The target is a WYL domain-containing protein from Hyphomicrobiales, possibly a single domain of it: MTAERLKRAILDRRCLTAWYRGTERRFALHALGLKADGTPAAFAFQYGGGTTTNLPARGEWRCFDLDQLADIQQNGDRWRTPPNYNLARQTCLAEILLSIPER

The starting binder is an antibody Fv: VH: QVQLVQSGAEVKKPGSSVKVSCKASGYSFSDYSLNWVRQAPGQGLEWMGRIVPLLDFIDYNGKFKGRVTITADKSTSTAYMELSSLRSEDTAVYYCARQARGHIAIAYWGQGTLVTVSS VL: DIVMTQTPLSLPVTPGEPASISCRSSKSLVSKNGNTLLYWYLQKPGQSPQLLIYQASNRASGVPDRFSGSGSGTDFTLKISRVEAEDVGVYYCAQGLESPTTFGGGTKVEIK

Backbone model:
């Protein structure tokens, strides 16, 4: 259930709302894969919702542990891929299994 | 206490298939890669493939060219490896093995399943 | 595929003496995150393999400090400072950088 919905969100460029570590997050999911420790994770551009720290006004790249995402729903927001999207420089995923192409 | 318990030894004829099971316990099954590694008698270790259940991602060693099918049943925390078109050189101990906690190394190994292929 | 070459193939040792095993990869094992994805395993007689060293130099939980790993890029070494009888078995290096994961051919350590 969850894996297919996440993969579809990437393929169809659909923004998501989910709970993560006590706050509701709104984000555009750009990659799925494994962190260096082997944890399945999502590399996502968070443009709305809360954080454990303040979210910059333009949004920020986040590394979400997949097992900590809850109540994942499509939200209908406009998709965003910021100009600084760079799979070679990101440090969230050591192994990328699915992603939005760069450029 | 991570445990991987595999199905019992099998004797097979060339051209047939074998399906080895790996029952996981002591951890959240979907959250970790599970690998299949074999070892022919007196030989080294050969990685066959892996599954990342949370992502429904399966990765195969191309050496086996479509003869290996890896699946998992999340409801029973059980992974399966099926090897088809068996040959005598497929005689080996087959291991399932889970990645470590905190890094991607393969660290928790099942007891192994001997598959003997003979005419 | 990344080729892992292990030497020696066989290593007879006297208890209490040091042992050294070499592993060479056909490609650098340094990931984009700076981790060196090289692993050492020991398979004792009649047992499944067990992880000894991860990321070239880190001992796995429960592994005695007489085991140490070193090396960079493509050339790696496992050292046992004082070999004990329980250390006999076959040692394998492995890379985790690229699929398929590949292992060295093994080094059989046995008591003279």
């Amino acid at each position: 259930m969850t894996a297919e919905r996440l993969k579809r969100a990437i393929l169809d460029r659909r923004c998501l709302t989910a709970w993560y570590r006590g706050t509701e997050r709104r984000f555009a999911l750009h990659a799925l894969g494994l962190k260096a420790d082997g944890t399945p994770a999502a590399f996502a551009f968070q443009y709305g919702g809360g954080t454990t720290t303040n979210l910059p006004a333009r949004g920020e790249w986040r590394c979400f542990d997949l097992d900590q995402l809850a109540d994942i729903q499509q939200n209908g927001d406009r998709w965003r891929t910021p100009p600084n999207y760079n799979l070679a420089r990101q440090t969230c995923l050591a192994e990328i299994l699915l992603s939005i192409p760069e450029r | 206490q991570v445990q991987l318990v595999q199905s019992g030894a099998e004797v097979k004829k060339p051209g047939s298939s074998v399906k080895v099971s790996c029952k996981a316990s002591g951890y959240s099954f979907s959250d970790y890669s599970l690998n299949w590694v074999r070892q022919a008698p007196g030989q080294g270790l050969e990685w066959m493939g892996r599954i990342v259940p949370l992502l429904d991602f399966i990765d195969y060693n191309g050496k086996f060219k479509g003869r290996v099918t890896i699946t998992a049943d999340k409801s029973t925390s059980t992974a399966y490896m099926e090897l088809s078109s068996l040959r005598s050189e497929d005689t080996a101990v087959y291991y399932c093995a889970r990645q470590a906690r905190g890094h991607i190394a393969i660290a928790y190994w099942g007891q192994g399943t001997l598959v003997t292929v003979s005419s | 595929d990344i080729v892992m070459t292990q030497t020696p193939l066989s290593l007879p040792v006297t208890p209490g003496e040091p042992a050294s095993i070499s592993c060479r990869s056909s490609k650098s094992l340094v990931s984009k995150n700076g981790n060196t994805l090289l692993y050492w395993y020991l398979q004792k007689p009649g047992q499944s393999p067990q992880l000894l060293i991860y990321q070239a130099s880190n001992r796995a939980s429960g592994v005695p400090d007489r085991f140490s790993g070193s090396g960079s890029g493509t050339d790696f070494t496992l050292k046992i400072s004082r070999v004990e009888a329980e250390d006999v078995g076959v040692y394998y290096c492995a890379q985790g950088l690229e699929s398929p994961t590949t292992f060295g051919g093994g080094t059989k350590v046995e008591i003279k």

The site combines helical residues (A3, L6, K7, L66, D67), strand residues (L32, L34, G38, T39, P40, A94, E95, L97) and a loop (A36, D37), so it offers hydrophobic surface interspersed with charges. Binder residues carry H: or L: for the heavy or light chain, and target residues have no prefix. Numbering is sequential along each chain. Every structure here is computed, and every outcome is inferred from those structures without any measurement.

## Variant 1: H:D56R

Q: What happens when H:D56R reverses a charge in CDR-H2?

A: A large predicted loss. H:D56 only grazes A3 and K7, yet with arginine the model cannot place the antibody reliably. A positive side chain near K7 may be repelled where an acid is comfortable.

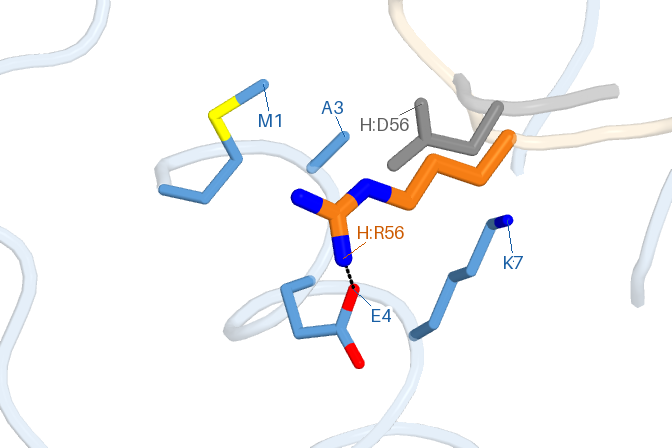
H:D56R beside target M1, A3, E4 and K7, with the old side chain gray, the new one orange and target residues blue. Dashes in these pictures mark polar contacts in a single prediction; the text follows the consensus of the predictions, so the two can differ.

## Variant 2: H:F57D

Q: How does the neighboring CDR-H2 position take H:F57D?

A: It is strongly disfavored by the calculation. The phenylalanine rests against L97, and the aspartate variant has no dependable binding mode. A small charged group is probably a poor cover for a leucine.

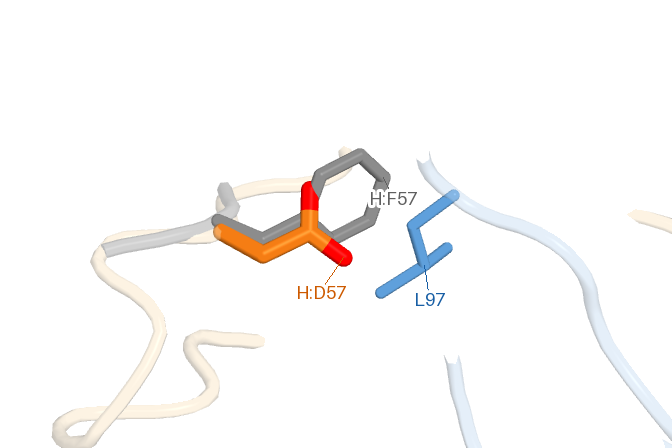
H:F57D near L97, with the variant laid onto the earlier design's pose.

## Variant 3: H:Q99T

Q: What does a shorter polar side chain, H:Q99T, do in CDR-H3?

A: It is predicted to boost binding greatly, giving a new best design so far. The glutamine hydrogen-bonds to the D37 backbone and lies against G38, while threonine makes no lasting contact. Instead, H:R101 now presses against D37 and G38 and hydrogen-bonds to the G38 backbone. L:K32 loses its hydrogen bond to the L87 backbone. The smaller residue may let CDR-H3 settle with its arginine on the target.

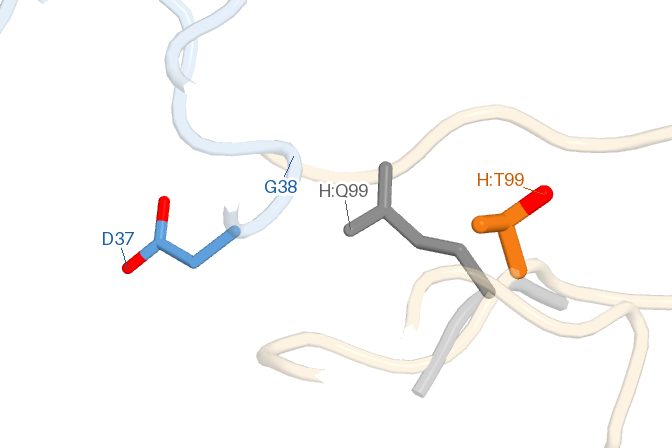
H:Q99T with target D37 and G38.

## Variant 4: H:D31Y

Q: And if H:D31Y replaces an acid with an aromatic ring in CDR-H1?

A: A predicted gain, and the mutation is kept. The aspartate sits close to D67, negative beside negative. Tyrosine packs against P40 and D67, although H:L55 gives up its contact with P40. Both relief of repulsion and the added packing could contribute.

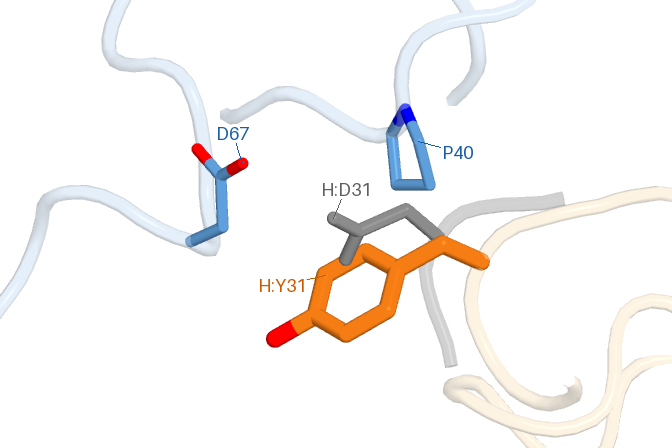
H:D31Y with target P40 and D67.

## Variant 5: H:R101Q

Q: What follows from removing a CDR-H3 charge with H:R101Q?

A: The variant is far less likely to bind, by the model. The arginine lies along D37, G38 and T39 and hydrogen-bonds to the G38 backbone. With glutamine, the docking becomes uncertain. Glutamine can also donate hydrogen bonds, so arginine's reach or its charge near D37 probably matters.

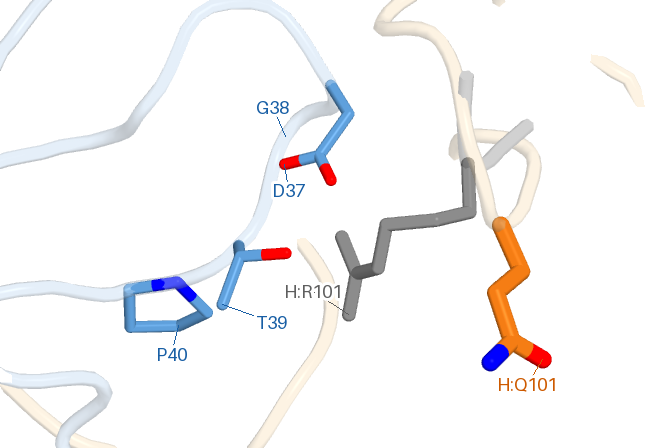
H:R101Q with target D37, G38, T39 and P40.

## Variant 6: H:S33G and L:K32R

Q: How do H:S33G in CDR-H1 and L:K32R in CDR-L1 fare together?

A: The pair is predicted to diminish binding sharply. H:S33 only brushes L34, as L:K32 does A88, yet the variant finds no convincing position on the target. Such faint contacts do not explain the result, and neither mutation can be singled out.

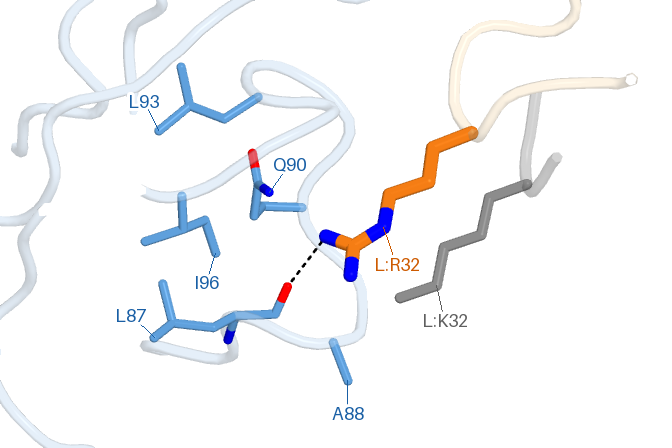
L:K32R with target L87, A88, Q90, L93 and I96.

## Variant 7: H:S33W

Q: What about H:S33W, a much larger residue at that CDR-H1 position?

A: The predicted loss is large. Serine makes marginal contact with L34, and with tryptophan the model settles on no reliable complex. The indole may be too bulky for this spot, though bulk cannot explain the preceding glycine variant.

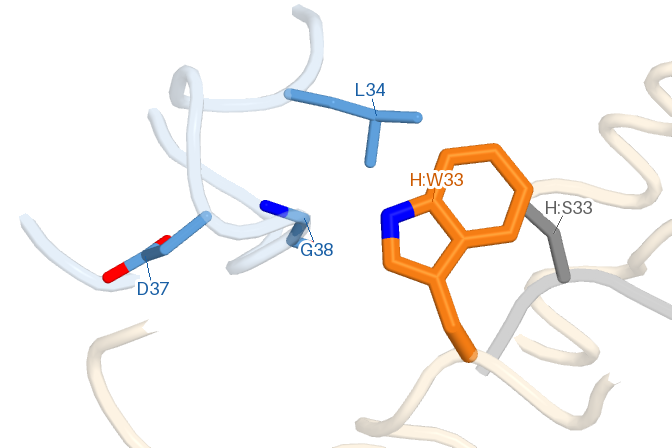
H:S33W with target L34, D37 and G38.

## Variant 8: H:S33R and H:L55V

Q: What comes of combining H:S33R with H:L55V in CDR-H2?

A: The calculation strongly disfavors the combination. Beforehand, H:S33 skims L34, while H:L55 makes a backbone hydrogen bond with K7 and packs against L66. Afterward, no placement is trustworthy. Valine may fall short of L66, but every variant replacing H:S33 fares badly, so the serine's loss could be enough.

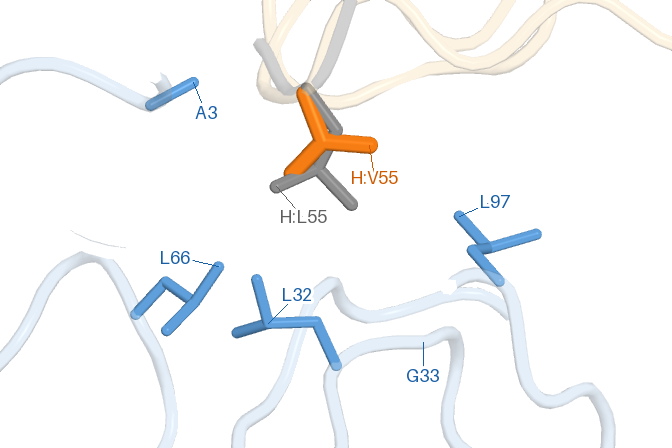
H:L55V near A3, L32, G33, L66 and L97, with the variant laid onto the earlier design's pose.

## Variant 9: H:R50S

Q: How does CDR-H2 respond to H:R50S?

A: Binding is predicted to diminish greatly. The arginine forms a salt bridge with E95, and the serine variant cannot be docked with confidence. Serine has neither the length nor the charge to replace that pairing, which plausibly anchors the loop.

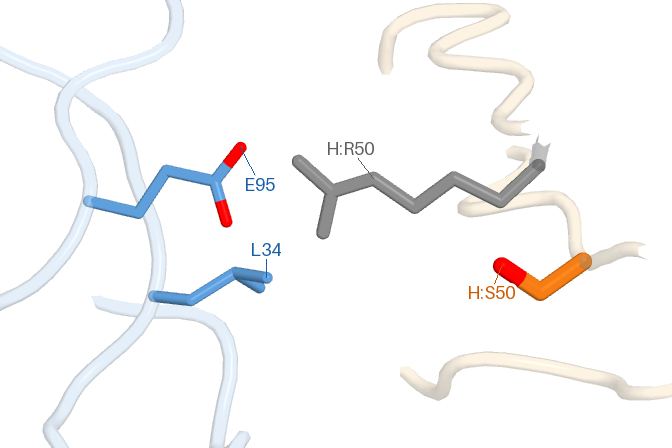
H:R50S with target L34 and E95.

## Variant 10: H:F57L

Q: What happens with H:F57L, which keeps this CDR-H2 position hydrophobic?

A: A large predicted loss. The ring's contact with L97 gives way to an unresolved binding mode. Since leucine and aspartate both fare badly, hydrophobicity alone seems insufficient, and the ring's size or flat shape probably counts.

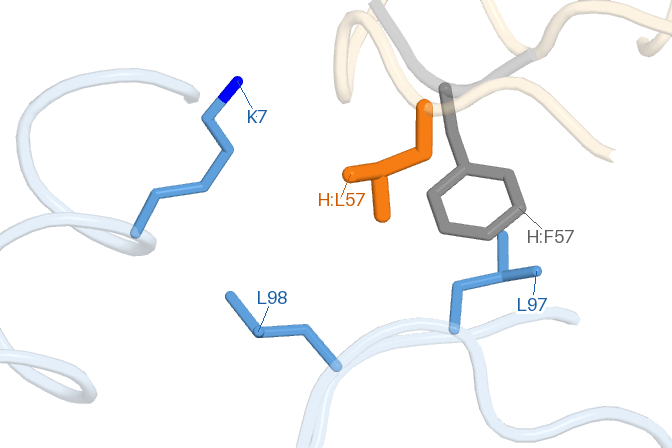
H:F57L with target K7, L97 and L98.

## Variant 11: H:L54I and L:N33L

Q: What do H:L54I in CDR-H2 and L:N33L in CDR-L1 do as a pair?

A: They are favored by the calculation, and both carry forward. Isoleucine covers P40 and L66 just as leucine does. L:N33 lightly touches A36 and A94, and its replacement grazes only A36. A subtly better hydrophobic fit is possible, but the contacts show no clear cause, and the credit cannot be divided.

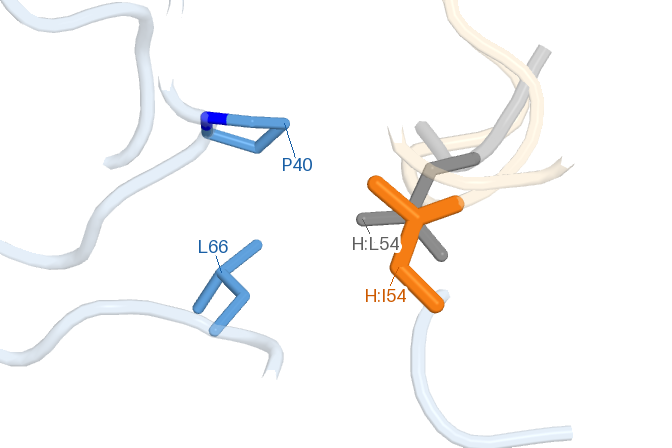
H:L54I with target P40 and L66.

## Variant 12: H:Y31T, H:V52L and L:S99G

Q: What is the effect of H:Y31T, H:V52L and L:S99G, spread over three loops?

A: This variant is more likely to bind, by the model, and becomes the best design so far. H:Y31 by now touches P40, L66 and D67, and threonine keeps P40 and D67. H:V52 rests on L34, whereas leucine meets P40. Neither residue at the CDR-L3 position engages the target steadily. H:I54 gains contact with D67, and H:R101 loses a hydrogen bond to T39. Repacking around P40 may be responsible, although no mutation is tested alone.

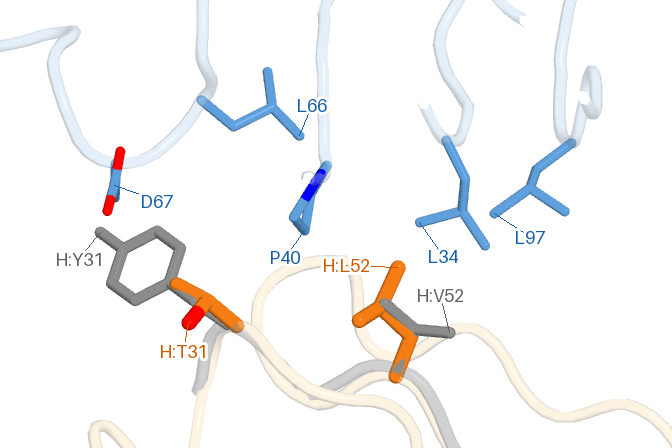
H:Y31T and H:V52L with target L34, P40, L66, D67 and L97.

## Variant 13: H:I104F

Q: How does H:I104F, an added ring in CDR-H3, turn out?

A: It is strongly disfavored by the calculation. Isoleucine packs against D37, while phenylalanine leaves it for L34, A36, G38 and A94. The ring may disturb the fit between CDR-H3 and the target's loop. Touching more of the target does not guarantee a predicted gain.

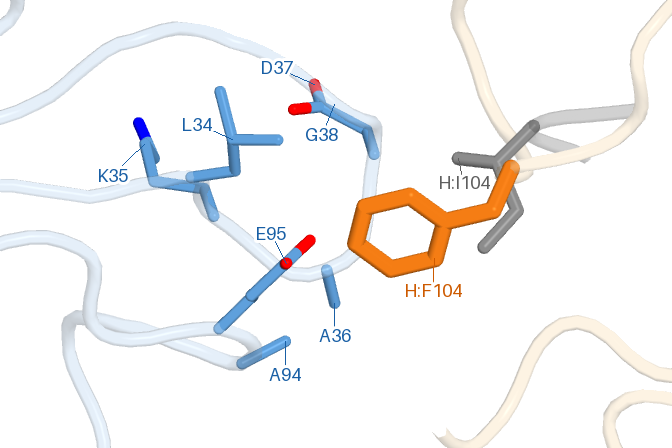
H:I104F with target L34, K35, A36, D37, G38, A94 and E95.

## Variant 14: H:S28T and L:S31N

Q: What changes with H:S28T in CDR-H1 and L:S31N in CDR-L1?

A: Predicted binding is essentially unchanged, so neither is adopted. Neither position holds a contact with the target before or after, which probably explains why these mild polar swaps pass unnoticed.

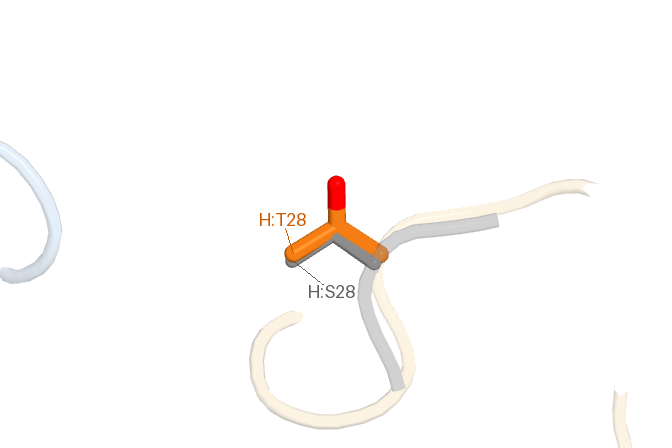
H:S28T, with no target residue close enough to be drawn.

## Variant 15: L:K32H

Q: What does L:K32H do in CDR-L1?

A: The calculation is indifferent, and lysine stays. The lysine has no persistent partner at this stage, while histidine leans on A94. That small contact apparently adds little.

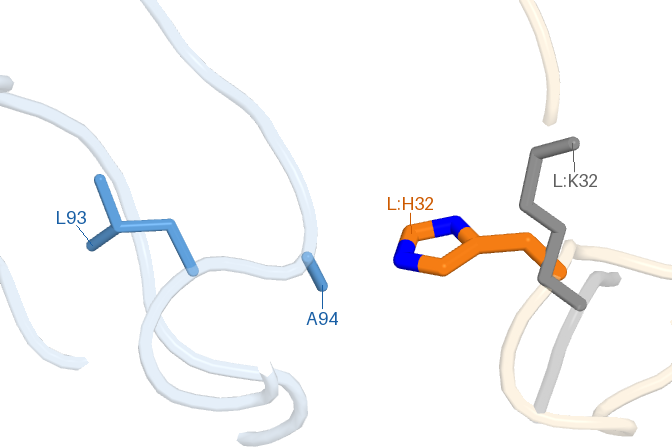
L:K32H with target L93 and A94.

## Variant 16: L:E98G

Q: And what if L:E98G removes an acidic side chain from CDR-L3?

A: There is no clear predicted gain or loss, and the mutation is not kept. Neither glutamate nor glycine makes steady contact with the target, so this charge seems to matter little to the interface.

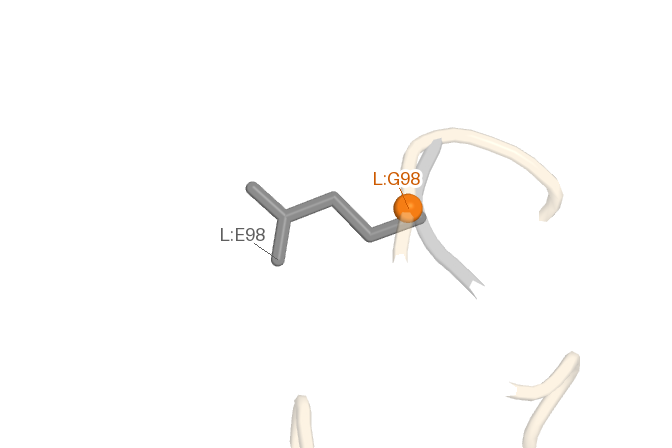
L:E98G, with no target residue close enough to be drawn.

## What the predictions favor

The best design overall is variant 12, which carries H:D31T, H:V52L, H:L54I, H:Q99T, L:N33L and L:S99G. Its interface is modelled with confidence, and it is predicted to bind far better than the start.

Its sequence is: VH: QVQLVQSGAEVKKPGSSVKVSCKASGYSFSTYSLNWVRQAPGQGLEWMGRILPILDFIDYNGKFKGRVTITADKSTSTAYMELSSLRSEDTAVYYCARTARGHIAIAYWGQGTLVTVSS VL: DIVMTQTPLSLPVTPGEPASISCRSSKSLVSKLGNTLLYWYLQKPGQSPQLLIYQASNRASGVPDRFSGSGSGTDFTLKISRVEAEDVGVYYCAQGLEGPTTFGGGTKVEIK

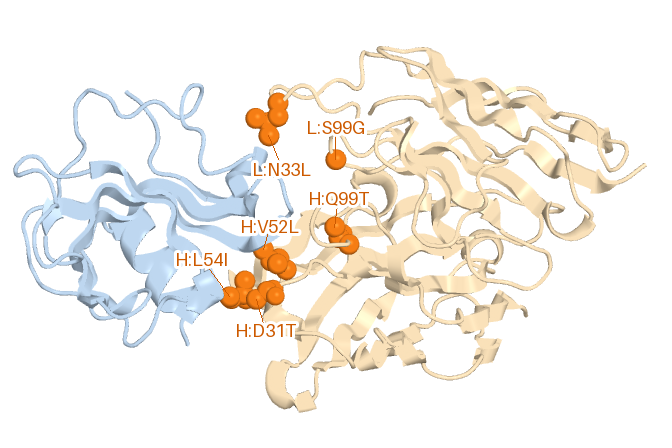
The whole final complex, with the target pale blue, the binder pale orange and side chains that differ from the start as orange spheres.

The predictions favor an interface carried mainly by the heavy chain. In CDR-H2, aliphatic H:L52, H:I54 and H:L55 cover the hydrophobic surface of P40, L66 and L32, while aromatic H:F57 meets L97. H:R50 supplies a positive partner for E95, and H:L55 and H:D56 make backbone hydrogen bonds with K7. Beside D67, an uncharged residue such as H:T31 is preferred to an acid.

In CDR-H3, the calculation favors the short H:T99 together with H:R101, which lies along D37 to T39 and hydrogen-bonds to the G38 backbone. H:G102 pairs backbone to backbone with D37, and H:I104 packs against that same residue. The light chain adds a modest contact between L:L33 and A36.

The predictions argue against giving up H:R50 or H:R101, removing the ring of H:F57, putting arginine in place of H:D56, or enlarging H:I104 to phenylalanine. H:S33 is best left alone, although only tryptophan is tested there by itself.